Substitutions in a nanobody against DNA polymerase III subunit alpha

Target, from the gammaproteobacterial DNA polymerase III subunit alpha: MSTEDYLVKRAKEGLEERLAFLFPDEEERVKRRPEYDERLETELQVINQMGFPGYFLIVMEFIQWSKDNGVPVGPGRGSGAGSLVAYALKITGPRSAGI

Starting nanobody, numbered sequentially like the target: QVQLVESGGGLVQPGGSLRLSCAASGSSFSSKDMGWYRQAPGKQRELVAHILSNGYITYADSVKGRFTISRDNAKNTVYLQMNSLKPEDTAVYYCNEIDPEALGGSISEFLASASWGQGTQVTVSS

Predicted structure:
């Protein structure tokens, strides 16, 4: 599996989890899902086209490793309404969920 | 404005070694994520290695065990030690600097924050 395809896979899996958090009500989640899916795909295409799938994956892996080992994650890797891919990969926290 | 200047490329025989350096200026280097990418003719640019500001490191599978990335924050420099070189390592090698805080912005802001050097040619041939 290419790095590009792996990024897409992990981002889609992470978005599913994030949507359940953002919209606990299933009816609202189903209604909102297409706009999130469309934005995720657009961002993934840009990230992959510009050659950065590896960078997003390493940051995701570092953050996950830190959480699994009880290591504090250092200064924020951004805040506010930003990349949906970064949010889906758990790089940014809930306040970065804006669409 | 960030400037990245690579050096250390050249022609080497298979099995040989090279050490690439990338000197950065115009940024707070110690807070940046640094990386090496490469692009062979007719191919897409690909990740070789990253070293995050906190020292976390990863390598492409194709170079694991042969290449070592390191950084010296006092010299604002990132290095790539390349050992056991193969013809398939032939490429232009690019230094990359990313502001990790830009991950909190839009994709456009992230892309605008990424800086690239001009590249240094590495050729592995008998």
């Amino acid at each position: 599996m290419s790095t590009e395809d792996y990024l897409v896979k992990r981002a889609k899996e992470g978005l599913e989890e994030r949507l359940a958090f953002l919209f606990p009500d299933e009816e609202e989640r189903v209604k909102r899902r297409p706009e999130y899916d469309e934005r995720l795909e657009t961002e993934l295409q840009v990230i992959n086209q510009m050659g950065f799938p590896g960078y997003f994956l390493i940051v995701m892996e570092f953050i996950q490793w830190s959480k699994d080992n009880g290591v504090p994650v250092g200064p924020g890797r951004g805040s506010g309404a930003g990349s949906l891919v970064a949010y889906a990969l758990k790089i940014t926290g809930p306040r970065s969920a804006g669409i | 404005q960030v400037q990245l200047v690579e050096s250390g490329g050249g022609l080497v025989q298979p099995g040989g070694s090279l050490r690439l350096s990338c000197a950065a200026s115009g940024s707070s280097f110690s807070s940046k994520d640094m990386g090496w990418y490469r692009q062979a003719p007719g191919k897409q640019r690909e990740l070789v290695a990253h070293i995050l500001s906190n020292g976390y490191i990863t390598y492409a599978d194709s170079v694991k065990g042969r290449f070592t990335i390191s950084r010296d924050n006092a010299k604002n420099t990132v290095y790539l030690q390349m050992n056991s070189l193969k013809p398939e390592d032939t490429a232009v090698y690019y230094c990359n600097e990313i502001d990790p805080e830009a991950l909190g912005g839009s994709i456009s802001e992230f892309l605008a924050s990424a800086s690239w050097g001009q590249g240094t040619q590495v050729t592995v041939s008998s």

All structures and effects described here come from computational prediction, and none has been measured.

1. The CDR3 mutant L103A/I107N is predicted to be harmless. Alanine gives up the leucine's contacts with target Y55, F56, V59, R77 and I91. At 107, isoleucine lies against target E43, V46, I47 and S83, whereas asparagine hydrogen bonds to E43 and S83 and still touches I47. The new polar bonds may offset the lost packing. The starting design remains the current lead.

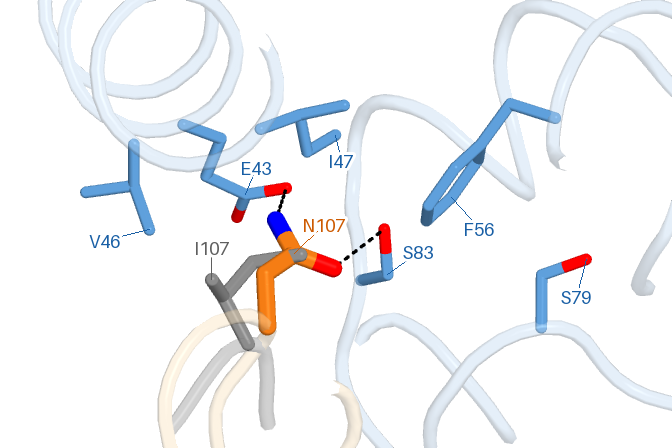
I107N near target E43, V46, I47 and S83, with the old side chain gray, the new one orange and target residues blue. Dashes in these pictures mark polar contacts in a single prediction; a bond that most other predictions lack is treated as absent in the text.

2. With D33Y in CDR1 and Y56L in CDR2, predicted affinity is far lower. Nanobody D33 normally hydrogen bonds to target Y55 and forms a salt bridge with R77, while nanobody Y56 rests on target I58 and F62. The mutant cannot be placed reliably on the target, so its contacts are unknown. Crowding at 33 or loss of the ring at 56 could be responsible, and neither substitution is kept.

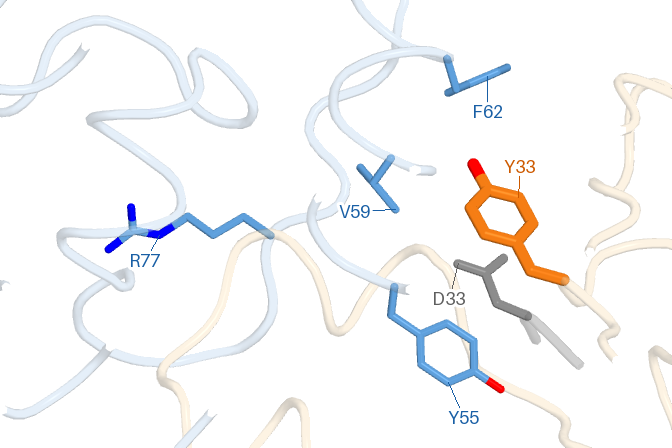
D33Y with target Y55, V59, F62 and R77.

3. The CDR2 pair N54V/I57W is predicted to be helpful. Valine keeps the asparagine's contact with target F62, and a nonpolar side chain plausibly suits that ring better. Position 57 only grazes target I58 before and after. Nearby, nanobody L52 gains target V59 and nanobody Y56 reaches target W65. The credit cannot be divided, and both substitutions enter the current lead.

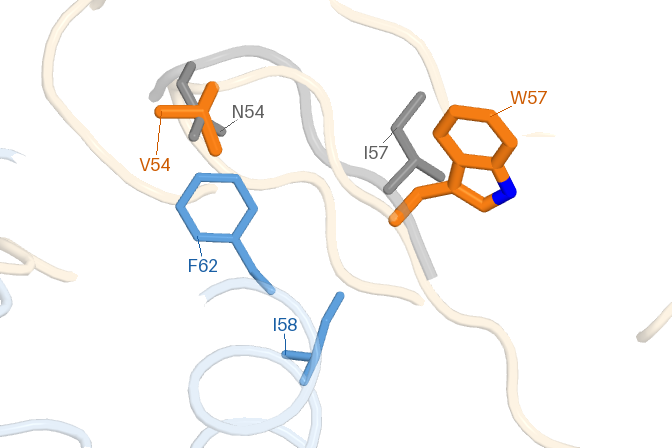
N54V and I57W with target I58 and F62.

4. G105L, in CDR3, leaves predicted affinity about the same. Residue 105 hydrogen bonds to S83 in a target loop, backbone to backbone, and leucine does this just as glycine does. The added side chain finds no steady partner, and the lead is unchanged.

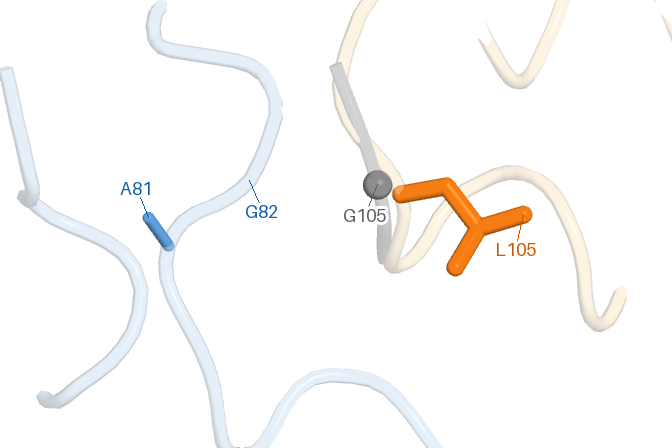
G105L beside target A81 and G82.

5. The modelled interaction gets much weaker with L52R/P100I. In CDR2, L52 lies across target Y55, I58, V59 and F62, but arginine retains only F62. In CDR3, position 100 trades target R77 for V59, and the salt bridge from nanobody D33 to R77 disappears. A charge on a hydrophobic helical surface is a likely cost, though removing proline may also reshape the loop. The mutant is dropped.

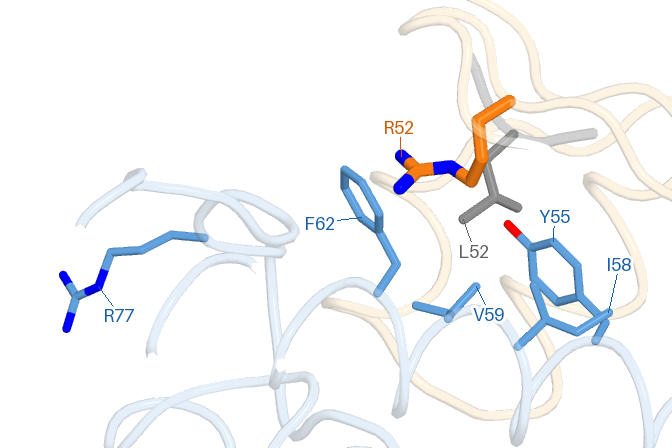
L52R with target Y55, I58, V59, F62 and R77.

6. A114I, in CDR3, is expected to enhance affinity. Alanine hardly reaches target F52, while the larger isoleucine packs against its ring, probably burying more nonpolar surface. Framework Y37 also gains a hydrogen bond to the backbone of target G51. The improvement comes despite some lost packing elsewhere and loss of the salt bridge from nanobody D33 to target R77, which thus appears dispensable. This mutant becomes the current lead.

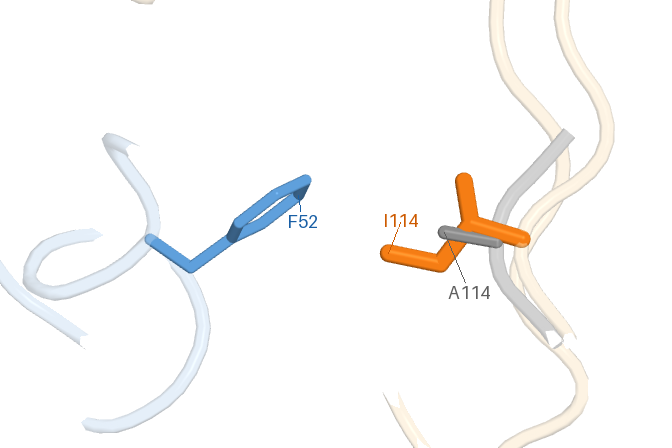
A114I beside target F52.

7. The CDR3 mutant I98N/L111M is less likely to bind, by the model. I98 touches both F52 and Y55 of the target, whereas asparagine hydrogen bonds to Y55 and loses F52. Methionine at 111 keeps the leucine's contacts with target M50 and F52 and adds I47. A polar amide among aromatic rings is the more obvious suspect, but the substitutions are not tested separately. The lead stands.

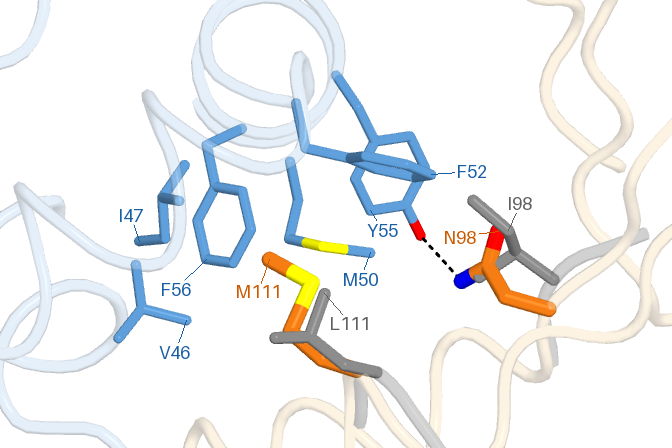
I98N and L111M with target I47, M50, F52 and Y55.

8. Predicted affinity is lower for I107L/L111D, also in CDR3. Leucine at 107 preserves most of the isoleucine's contacts but misses target F56. Aspartate at 111 keeps target M50 and loses F52, and framework Y37 loses its bond to target G51. A carboxylate is costly to strip of water beside nonpolar residues, which may explain the decline. Neither substitution is retained.

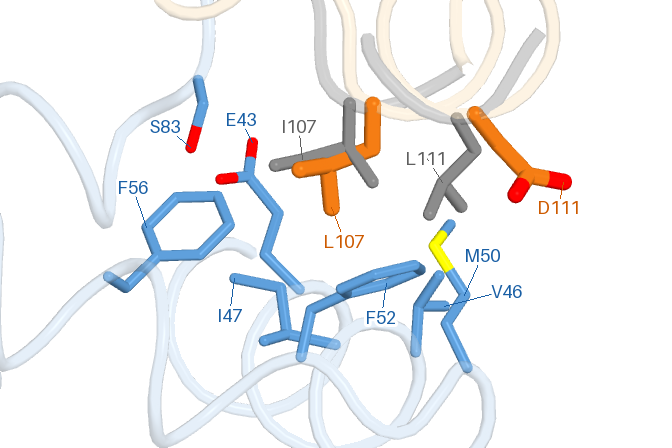
I107L and L111D with target I47, M50, F52 and F56.

9. L103V, in CDR3, is predicted to be harmless. The shorter valine still touches target Y55 and F56 but no longer reaches V59 and I91. Meanwhile, nanobody G104 gains a backbone hydrogen bond to target S83, and nanobody F110 settles against target F52. These gains and losses seem to balance, and the current lead keeps its leucine.

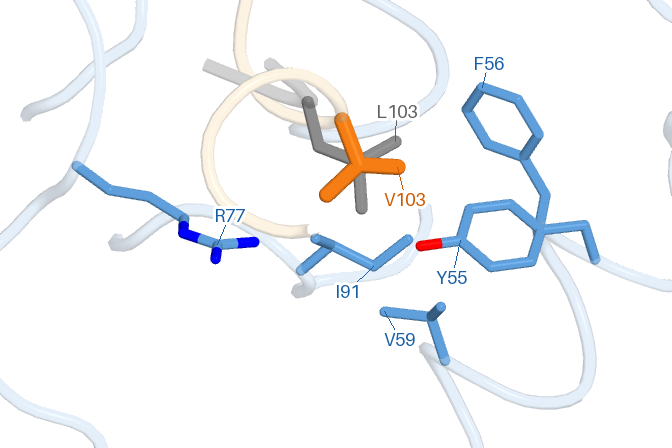
L103V with target Y55, F56, V59 and I91.

10. With L103V/G105Y, the modelled interaction gets stronger. Valine now reaches target Y55, F56, V59 and I91, as leucine does, and nanobody G104 again bonds to target S83. Tyrosine keeps the backbone bond from 105 to S83. Since L103V alone has no clear effect, the gain seems to need G105Y, by itself or together with valine. The ring makes no steady contact that explains this, though replacing glycine may restrain the loop. Both substitutions pass into the current lead.

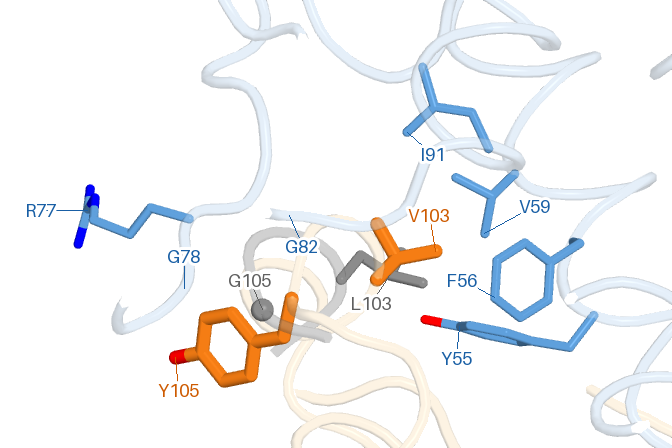
L103V and G105Y with target Y55, F56, V59, G82 and I91.

11. Y105W makes little difference to predicted affinity. Tryptophan preserves the backbone bond to target S83, and its larger ring adds no steady contact. Framework R45 gains a hydrogen bond to the backbone of target M50, with no evident benefit. Tyrosine stays.

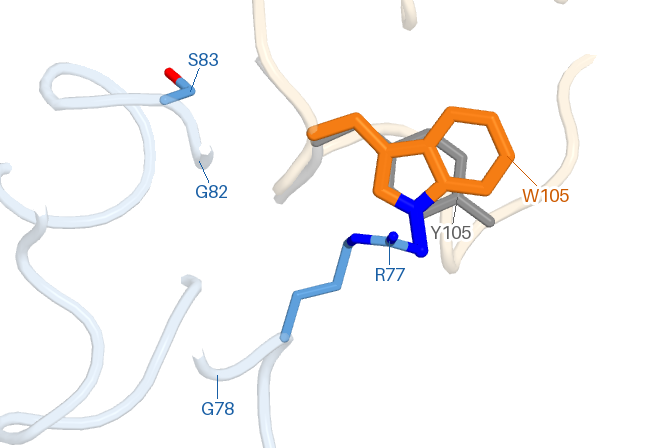
Y105W with target R77, G78, G82 and S83.

12. L52A, in CDR2, is predicted to be harmful. Leucine covers target Y55, I58 and V59, and alanine holds none of them. Nanobody Y56 also loses target W65. This single substitution suggests that 52 needs enough nonpolar bulk to reach the helix, consistent with the result for the mutant carrying L52R. The lead keeps leucine.

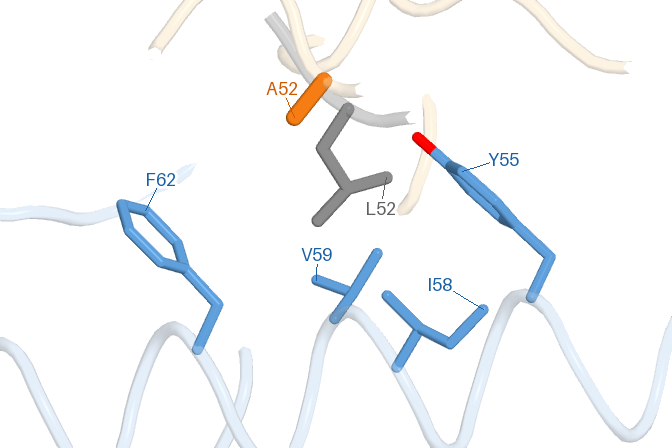
L52A with target Y55, I58, V59 and F62.

13. The CDR3 pair G104Q/L111Y is expected to reduce affinity sharply. Glutamine loses the glycine's backbone bond to target S83 and merely brushes residues such as G76, R77 and T92. Tyrosine at 111 still contacts target M50 and F52, while nanobody V103 loses target F56. Position 104 may lack room for a side chain, although a cost from the bulkier 111 cannot be excluded. The mutant is set aside.

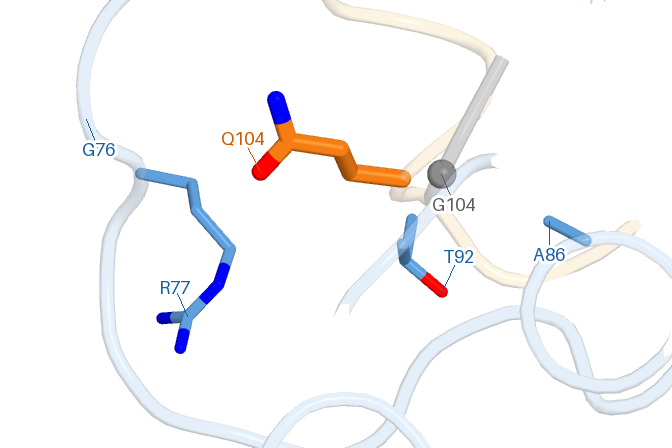
G104Q with target G76, R77, A86 and T92.

14. Y105H/E109D, in CDR3, is predicted to be harmless. Histidine maintains the backbone bond to target S83, and neither acid at 109 has a steady partner on the target. With these interactions unaltered, the current lead stays as it is.

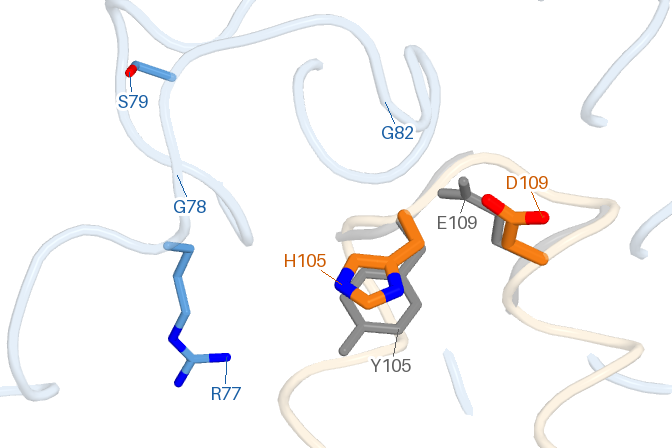
Y105H and E109D with target R77, G78, S79 and G82.

15. For D33E/Y105K, predicted affinity is lower. Glutamate in CDR1 still hydrogen bonds to and touches target Y55, and lysine in CDR3 keeps the backbone bond to target S83. The visible change is at nanobody L52, which slips from target Y55 and V59 toward F62. The longer acid may disturb this packing, but lysine could also contribute. Neither is carried forward.

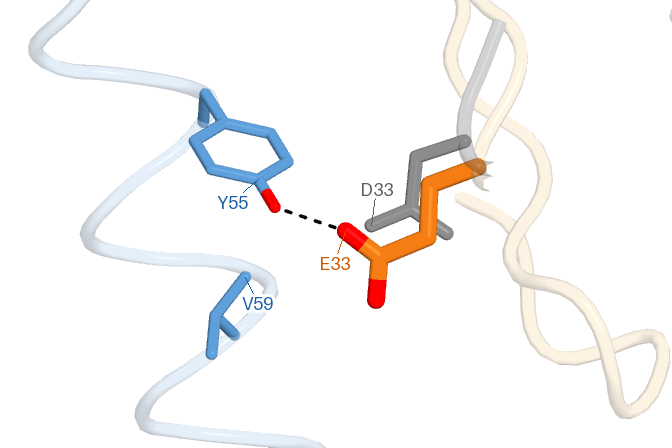
D33E with target Y55 and V59.

16. F110D, in CDR3, is predicted to be very harmful. Phenylalanine nestles among target F52, Y55 and F56, whereas aspartate leaves these rings and only skims target G80 and A81. The nanobody shifts on the target, with its L52 losing target Y55 and its V103 losing target Y55 and F56. The returning salt bridge from nanobody D33 to target R77 does not compensate. F110 appears to anchor the interface and stays in the lead.

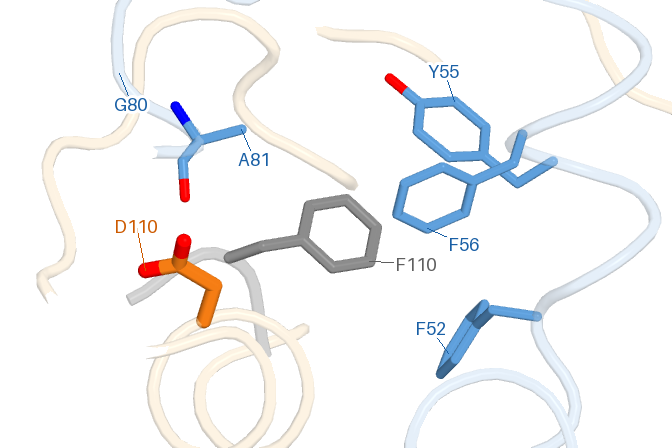
F110D with target F52, Y55, F56, G80 and A81.

17. With D33N in CDR1, the modelled interaction is about as strong as before. Asparagine matches aspartate in size and keeps both the hydrogen bond and the packing with target Y55. Nanobody E101 and Y105 pick up contacts around target G76, while nanobody L52 loses target V59. The charge at 33 therefore seems unnecessary, though the lead retains aspartate.

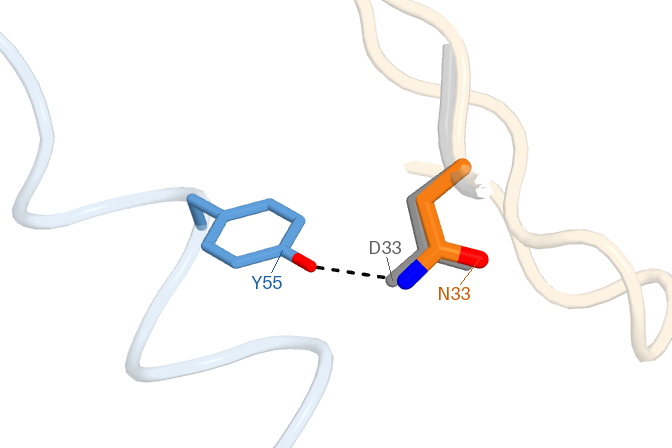
D33N beside target Y55.

18. The CDR3 mutant D99T/Y105R leaves predicted affinity essentially unchanged. D99 only grazes target Y55, and threonine makes no steady contact. Arginine preserves the backbone bond to target S83. Its tolerance here suggests that positive charge at 105 does not alone explain the result for D33E/Y105K. The current lead is retained.

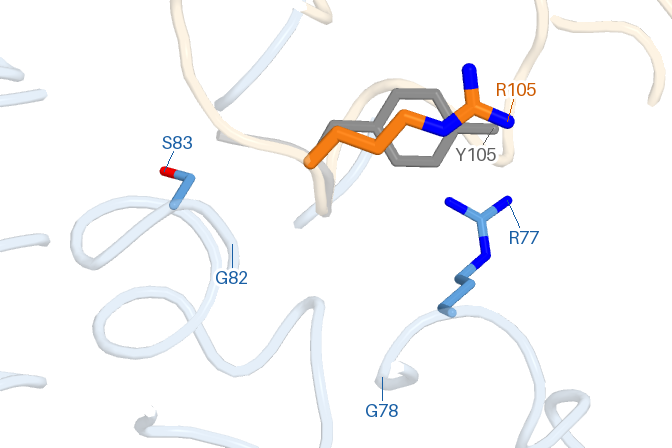
Y105R with target R77, G78, G82 and S83.

The best design overall is mutant 10, which carries N54V/I57W/L103V/G105Y/A114I. Its interface is modelled with confidence, and it is far more likely to bind than the starting nanobody, by the model.

Final sequence: QVQLVESGGGLVQPGGSLRLSCAASGSSFSSKDMGWYRQAPGKQRELVAHILSVGYWTYADSVKGRFTISRDNAKNTVYLQMNSLKPEDTAVYYCNEIDPEAVGYSISEFLASISWGQGTQVTVSS

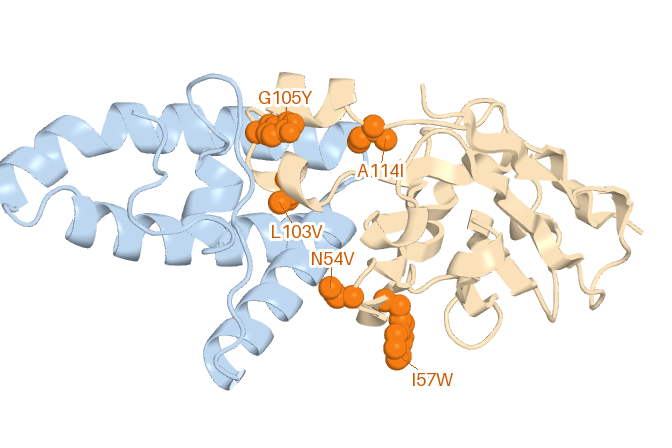
The final complex, with the target pale blue, the nanobody pale orange and side chains that differ from the start as orange spheres.

The predictions favor nonpolar cover for the target's helical surface, especially F52, Y55 and F56. Nanobody F110 fits among these rings, supported by I98, V103, L111 and framework W116, and isoleucine is preferred to alanine at 114. Along target I58, V59 and F62, they favor leucine at nanobody 52, accompanied by Y56 and the V54/W57 pair.

Polar contacts appear to depend on fit. A short side chain at nanobody 33, aspartate or asparagine, serves to hydrogen bond with target Y55, and the salt bridge to R77 is optional. The backbones of nanobody 104 and 105 meet target S83. Glycine is the safer choice at 104, while 105 accepts varied side chains, with tyrosine favored over glycine when paired with V103.

The predictions disfavor aspartate at 110 and alanine at 52. Less certainly, because these come from paired substitutions, they also caution against charge at 52 or 111, a polar residue at 98, and added bulk at 33 or 104.